# Shaping a nanobody against a sigma-70 region 4 protein

Our target is an RNA polymerase sigma-70 region 4 domain-containing protein from Bacillaceae: MTALEMLVKQTEYEVKTLDMILRLKRERKSLEDIAKEVGVSTTEVRIARPKGLERAKERLERYKRGLN

Our starting binder is this nanobody: QVQLVESGGGSVQAGGSLRLSCAASGNTDDIFAMGWFRQAPGKEREGVAALVVGSDYTYYADSVKGRFTVSLDNAKNTVYLQMNSLKPEDTALYYCAARTWFFLRGILSESSVNYWGQGTQVTVSA

Here is the predicted structure of the unmutated complex.
Amino acid sequence: MTALEMLVKQTEYEVKTLDMILRLKRERKSLEDIAKEVGVSTTEVRIARPKGLERAKERLERYKRGLN
Amino acid sequence: QVQLVESGGGSVQAGGSLRLSCAASGNTDDIFAMGWFRQAPGKEREGVAALVVGSDYTYYADSVKGRFTVSLDNAKNTVYLQMNSLKPEDTALYYCAARTWFFLRGILSESSVNYWGQGTQVTVSA
Repeated sequence: MTALEMLVKQTEYEVKTLDMILRLKRERKSLEDIAKEVGVSTTEVRIARPKGLERAKERLERYKRGLN
Repeated sequence: QVQLVESGGGSVQAGGSLRLSCAASGNTDDIFAMGWFRQAPGKEREGVAALVVGSDYTYYADSVKGRFTVSLDNAKNTVYLQMNSLKPEDTALYYCAARTWFFLRGILSESSVNYWGQGTQVTVSA
């Protein structure tokens, strides 16, 4: 697996995780419940923001373009 | 991509102070966290200090807590390491590091670093 392919996989996981956190926040679940369900720290739940998800998606698309 | 350029290294006597700077350029919006690592002769590279960009969260190795302060000038995309009460044991090559990855686990571990600077030497004489 190339370094770029590894970055793509890691960033896909990051996007998925941020999306799940933000969805559960919109459902008004507590930080503790979200952290438990997603498998992250309560601090990570707290700092997750829609802008952070959008930046991760943009980064993912750049990495994918590099694979061509 | 992201480029990191360190400056501020040098020689100082024990008890002295130095301030390291690291300017980031390129895709700097990608940066989630910035920090400093160091490698002394014959030792493994270790995390020294880190901060999460846009937040109050800072992290320090126990060996430097209370003596070193990491800070960020957002307008200049420049992270600083203020090193006070320097000891000979602080002698090392200091590297600026940037992490794009959102997660906090291993924030002082080199395995999570996406971009490295070239390093700047700090020498503390007895």

The site is mostly helical. One stretch of the target supplies Q10, E14 and L18; another supplies T43, E44, R46, I47 and A48; a third brings the positively charged R55, R59 and R62.

All structures and binding effects here come from a computer model and its scoring of the interface, with nothing measured. Mutations are always in the binder, and numbering runs sequentially along each chain, with no antibody scheme.

## Step 1: Positions 103 and 114

We begin in CDR3, with F to P at position 103 and N to Q at position 114. Computed binding falls sharply. Originally, F103 rests against the target's Y13, E14, T17 and V40, while N114 grazes its L7. The variant cannot be placed reliably. Proline may distort the loop, but the two effects are entangled.

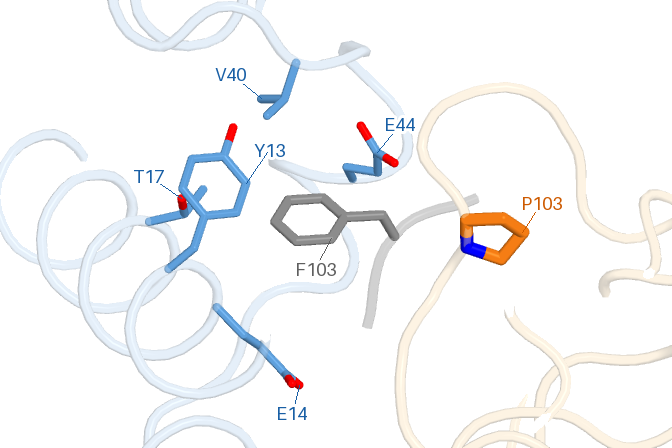
F to P at position 103, overlaid on the earlier pose, with the old side chain gray, the new one orange, and target residues including Y13, E14 and V40 blue. Each close-up shows one of several predicted models, with close polar atoms joined by dashes; only those that persist from model to model count as bonds in the text.

## Step 2: Positions 57 and 100

Next come Y to F at position 57, in CDR2, and T to L at position 100, in CDR3. The pair scores about level with the start, which we keep. Without the hydroxyl, residue 57 loses its hydrogen bond to target R46; it also leaves I47 but keeps T43. Leucine lies against target R59 as threonine does, and binder F102 picks up target I21. Gains and losses may cancel.

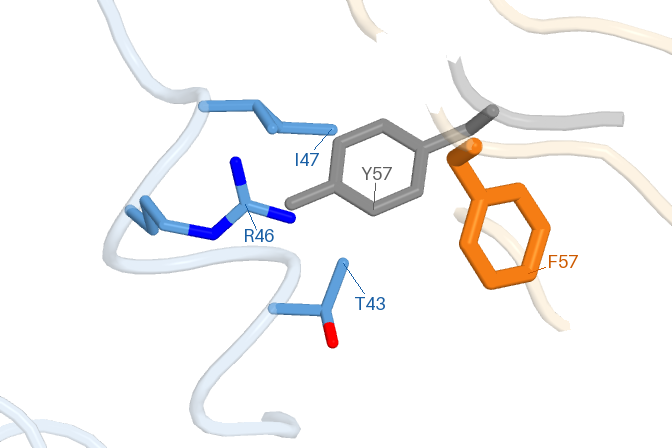
Y to F at position 57, beside target T43, R46 and I47.

## Step 3: Position 103

F to H at position 103, alone, is predicted to impair binding severely. No dependable arrangement replaces phenylalanine's contacts with target Y13, E14, T17 and V40. In this version of the loop, a smaller, more polar ring seems a poor substitute.

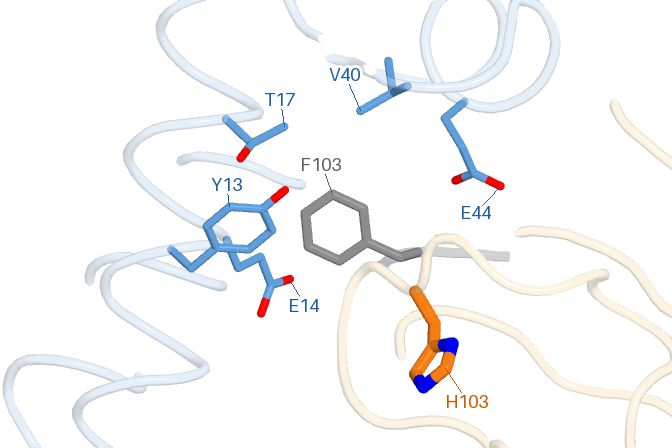
F to H at position 103, among target Y13, E14, T17 and V40.

## Step 4: Positions 102 and 104

Now take F to W at position 102 with L to R at position 104. The result is far inferior by the score. Binder F102 nestles among target E14, L18, E44, I47 and A48, and binder L104 covers target T43, E44 and I47. Their backbones hydrogen-bond to E14 and E44, respectively. The model finds no convincing fit for the variant, perhaps because extra bulk or charge disturbs this close packing.

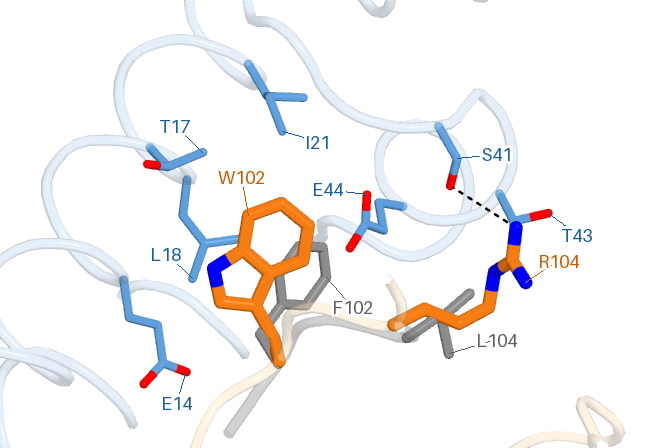
F to W at position 102 and L to R at position 104, with target E14, L18, T43 and E44.

## Step 5: Positions 30 and 105

With D to S at position 30 and R to H at position 105, computed binding goes steeply down. D30, in CDR1, leans on target R59 and forms a salt bridge with R62, whereas R105, in CDR3, only brushes target Y13 and E44. The new placement is uncertain. The lost negative charge is a plausible cause, though this pair cannot prove it.

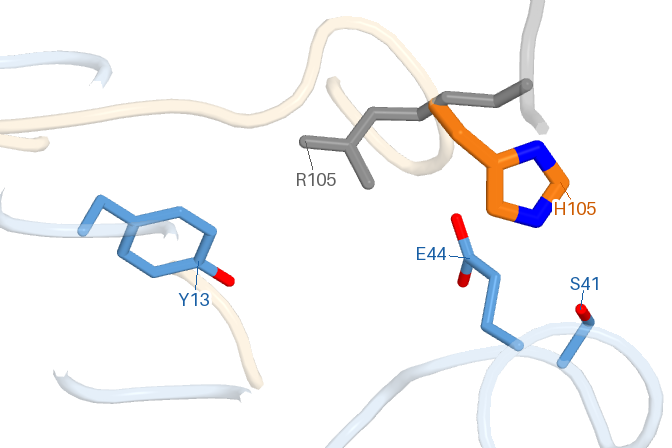
R to H at position 105, near target Y13, S41 and E44.

## Step 6: Positions 30 and 103

D to N at position 30, together with F to L at position 103, scores far below the running best. Asparagine keeps aspartate's shape but lacks the charge that pairs with target R62. Leucine stays hydrophobic but offers no ring to target Y13 and its neighbours. Either could matter, and we have no trustworthy structure to consult.

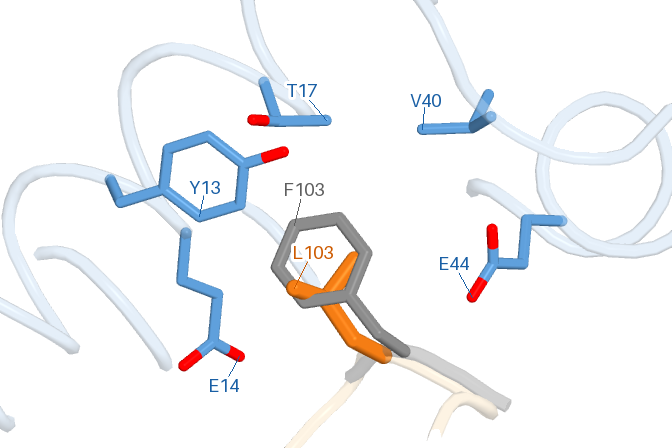
F to L at position 103, facing target Y13, E14, T17 and V40.

## Step 7: Position 30

Here is D to T at position 30 by itself, and it is expected to reduce affinity greatly. Neutral threonine cannot reproduce the salt bridge to target R62, and the binder has no clear placement. So replacing this aspartate is enough to do the damage, probably because its charge suits the target's arginines.

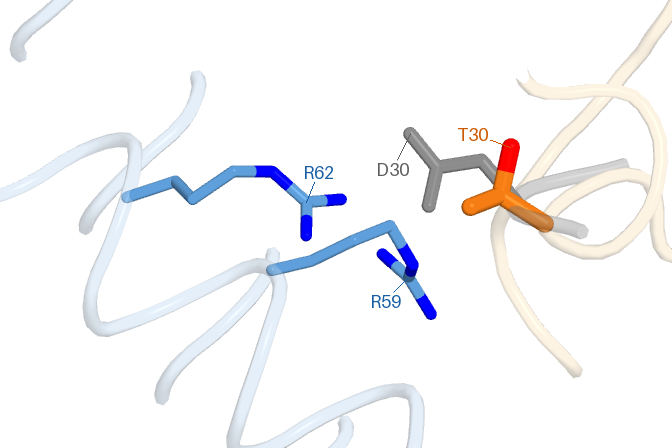
D to T at position 30, beside target R59 and R62.

## Step 8: Positions 30 and 104

We pair D to L at position 30 with L to K at position 104, and predicted binding suffers badly. A hydrocarbon replaces the acid facing target R62, while a charge replaces the leucine against target I47. Both look chemically mismatched, although the new contacts are unresolved.

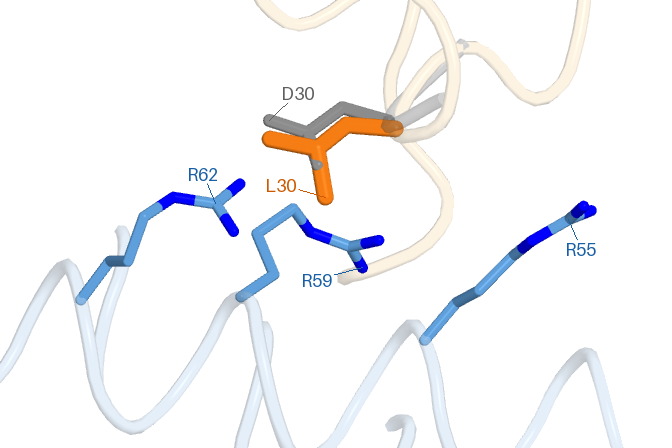
D to L at position 30, overlaid on the earlier pose near target R55, R59 and R62.

## Step 9: Positions 103 and 115

F to P at position 103 returns, now with Y to H at position 115. This variant scores far below the start. Y115, in CDR3, has no lasting contact with the target, and no reliable complex emerges. Suspicion falls on the proline shared with step 1, though residue 115 could act indirectly.

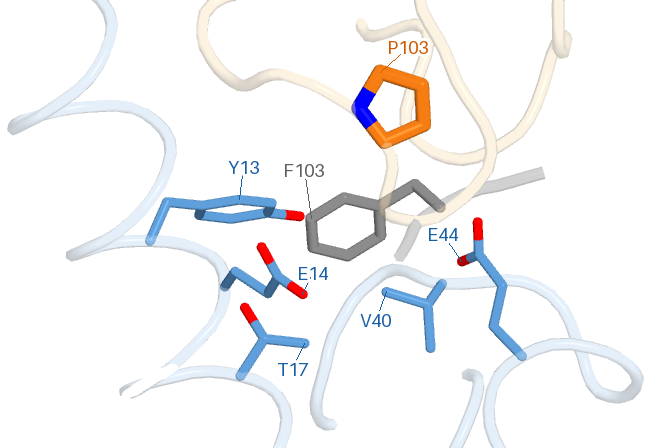
F to P at position 103, with target Y13, E14, T17 and V40.

## Step 10: Positions 100 and 102

T to E at position 100 plus F to K at position 102 is predicted to impair binding heavily. Glutamate might seem a natural partner for target R59, which T100 touches. Lysine, however, puts a charge where a ring meets target L18, I47 and A48. With the geometry uncertain, we cannot separate the two, and the start remains our running best.

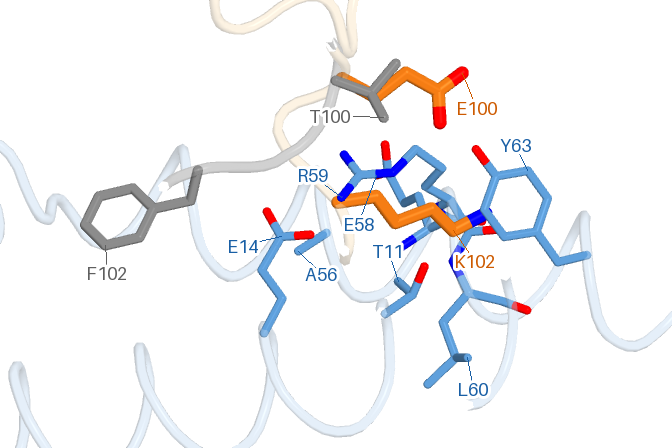
T to E at position 100 and F to K at position 102, overlaid on the earlier pose with target E14, R59 and Y63.

## Step 11: Position 57

With Y to V at position 57, computed binding goes up, giving a new running best. Valine keeps the contact with target T43 but gives up I47 and the hydrogen bond to R46. Binder W101 also loses its packing against target E14. These losses do not explain the gain; perhaps a compact side chain simply sits more easily here.

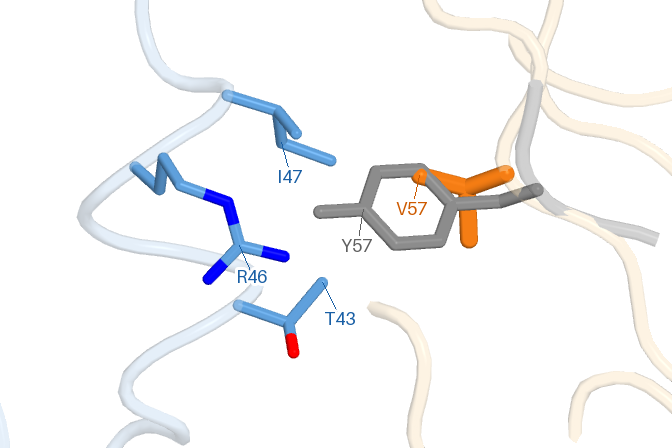
Y to V at position 57, beside target T43, R46 and I47.

## Step 12: Positions 101 and 103

On that background come W to I at position 101 and F to R at position 103. The pair is superior by the score, and both are carried forward. Where tryptophan only skims target Q10 and E14, isoleucine settles against them. Arginine gives up phenylalanine's packing and just grazes target Y13 and E44. So F103 is dispensable in this setting. Closer packing at 101 may compensate, or arginine may suit the nearby glutamates, but neither mutation is tested alone.

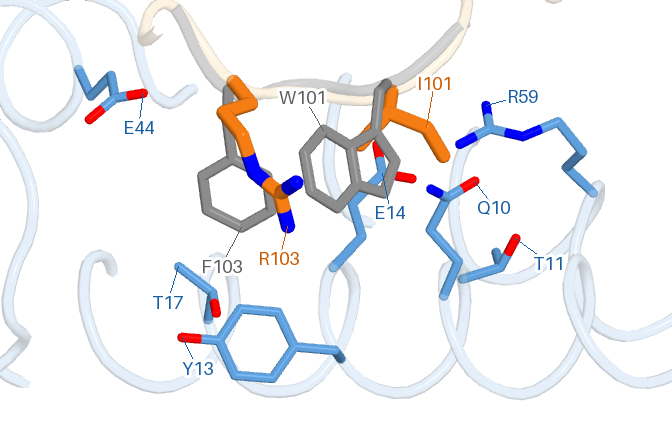
W to I at position 101 and F to R at position 103, with target Q10, Y13, E14 and E44.

## Step 13: Position 55

S to I at position 55, in CDR2, is expected to reduce affinity substantially. Serine makes only glancing contact with target I47, and with isoleucine the model cannot settle on a complex. The larger, branched side chain may crowd the interface or strain the loop.

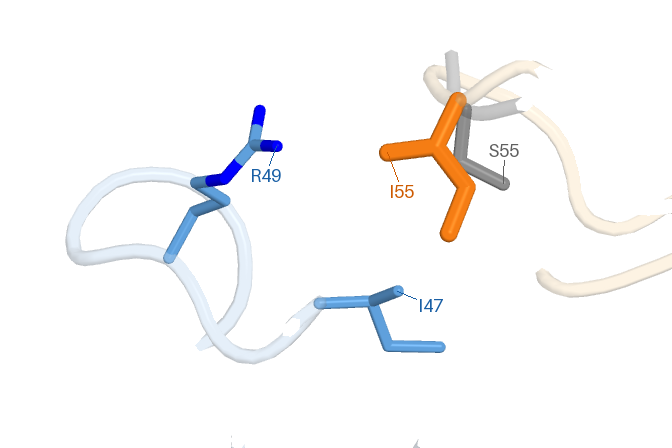
S to I at position 55, overlaid on the earlier pose near target I47 and R49.

## Step 14: Position 100

T to I at position 100 leaves computed binding essentially unchanged, so it is not kept. In the running best, threonine now only brushes target E14 and R59. Isoleucine makes fuller contact with R59, but that alone appears insufficient.

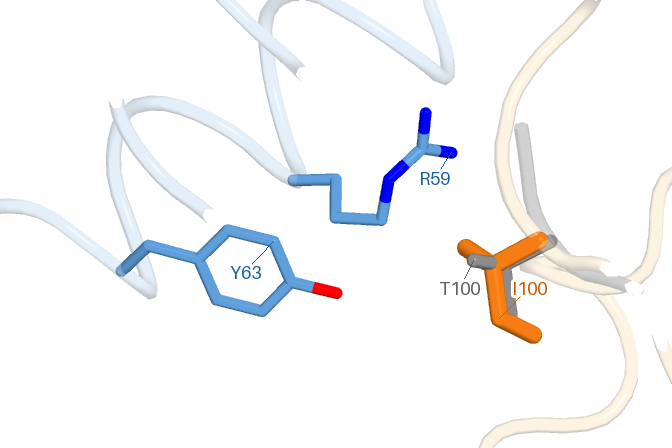
T to I at position 100, beside target R59 and Y63.

## Step 15: Positions 101 and 103

Consider I to H at position 101 with R to P at position 103. This variant is far inferior by the score. Isoleucine's packing on target Q10 and E14, and arginine's light contacts, give way to an uncertain placement. Every variant with proline at 103 has fared poorly, suggesting a backbone problem, though it always comes with another mutation.

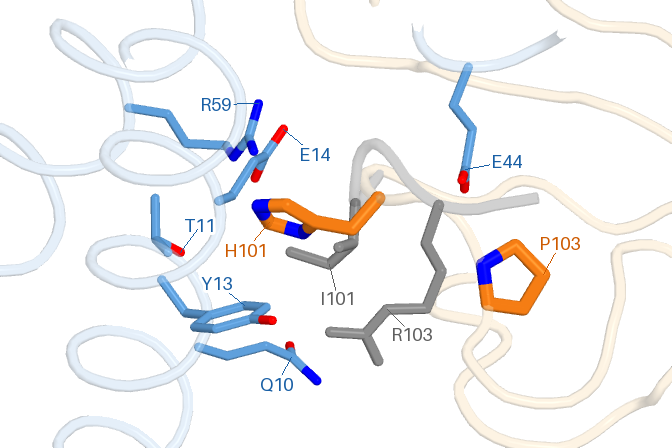
I to H at position 101 and R to P at position 103, overlaid on the earlier pose with target Q10, Y13 and E14.

## Step 16: Positions 56 and 104

D to S at position 56 and L to F at position 104 send computed binding sharply down. In the running best, D56 of CDR2 forms a salt bridge with target R46, and L104 fits against target T43, E44 and I47. Lost charge or added bulk could be responsible; the model offers no credible arrangement to decide between them.

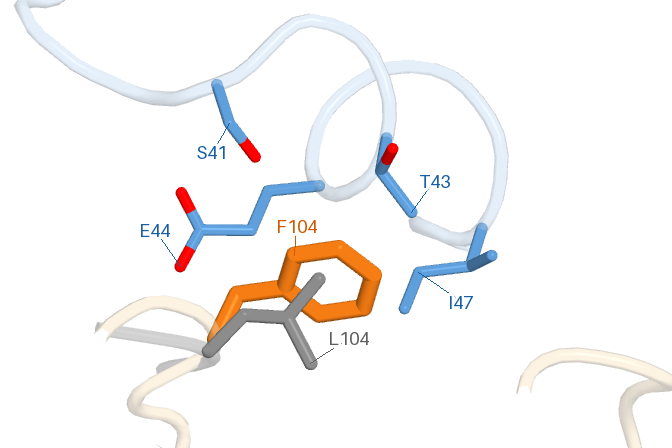
L to F at position 104, overlaid on the earlier pose near target T43, E44 and I47.

## Step 17: Positions 29 and 102

Combining D to Y at position 29 with F to V at position 102 is predicted to impair binding greatly. D29, in CDR1, scarcely reaches target R55, whereas F102 spans the target from E14 and L18 to I47 and A48. Valine may be too short for that job, though the new contacts are unknown and the tyrosine could contribute.

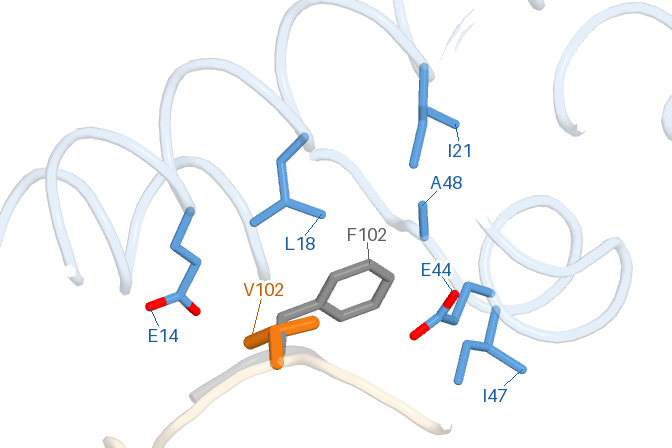
F to V at position 102, overlaid on the earlier pose among target E14, L18, I47 and A48.

## Step 18: Positions 101 and 105

I to S at position 101 with R to Y at position 105 scores far below the running best. Serine loses target Q10 and hardly meets E14, while tyrosine, like arginine, only skims target E44. Binder F102 trades target I47 and A48 for I21. Binder R103 gains a hydrogen bond to target Y13 and packing on E44. The loop seems to rearrange, with new contacts that fail to repay the losses.

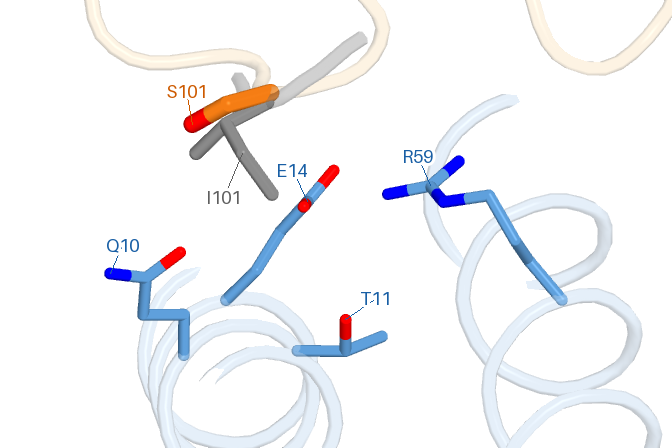
I to S at position 101, with target Q10, T11, E14 and R59.

## Step 19: Positions 59 and 100

Y to F at position 59, in CDR2, comes with T to V at position 100. Together they are expected to enhance affinity, and both are kept. Binder residue 59 loses its faint contact with target T43. Valine, shaped like threonine but nonpolar, rests against target R59 and adds a backbone hydrogen bond to it. That is a plausible source of the gain, but no variant isolates it.

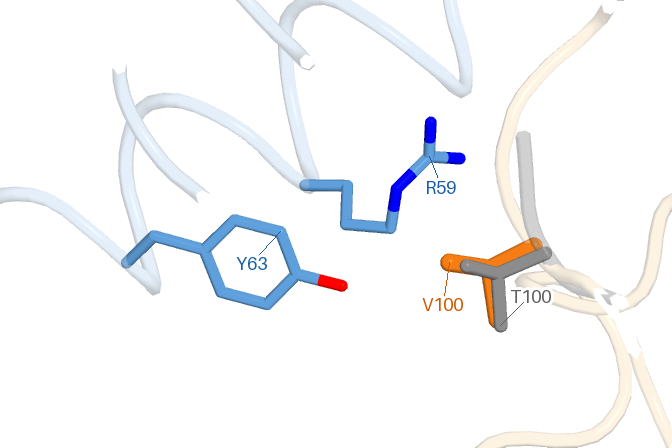
T to V at position 100, beside target R59 and Y63.

## What this target wants

That last variant is the best overall, scoring far above the start with a confidently predicted interface: QVQLVESGGGSVQAGGSLRLSCAASGNTDDIFAMGWFRQAPGKEREGVAALVVGSDVTFYADSVKGRFTVSLDNAKNTVYLQMNSLKPEDTALYYCAARVIFRLRGILSESSVNYWGQGTQVTVSA

It carries V57, F59, V100, I101 and R103.

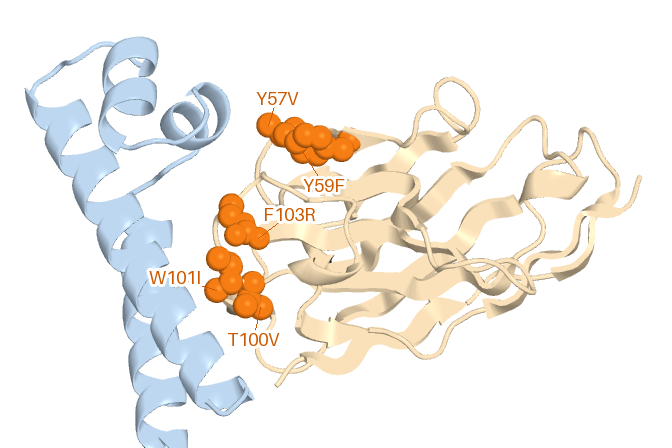
The final complex, with the target pale blue, the binder pale orange, and side chains that differ from the start as orange spheres.

The predictions favor a hydrophobic CDR3 centre. Binder F102 lies among target L18, I47 and A48, binder L104 lies against target T43 and E44, and their backbones hydrogen-bond to target E14 and E44. Around that centre, they favor acids facing arginines: binder D30 with target R62 and, on less direct evidence, binder D56 with target R46.

They also favor compact, branched side chains: valine at 57 against target T43, valine at 100 against target R59, and isoleucine at 101 against target Q10 and E14. Only the first is tested alone.

They argue against a neutral residue at 30, isoleucine at 55, and histidine at 103 in the starting loop. From paired mutations, and so more tentatively, they also discourage proline at 103, polar residues at 101, and changes of size or charge at 102 and 104.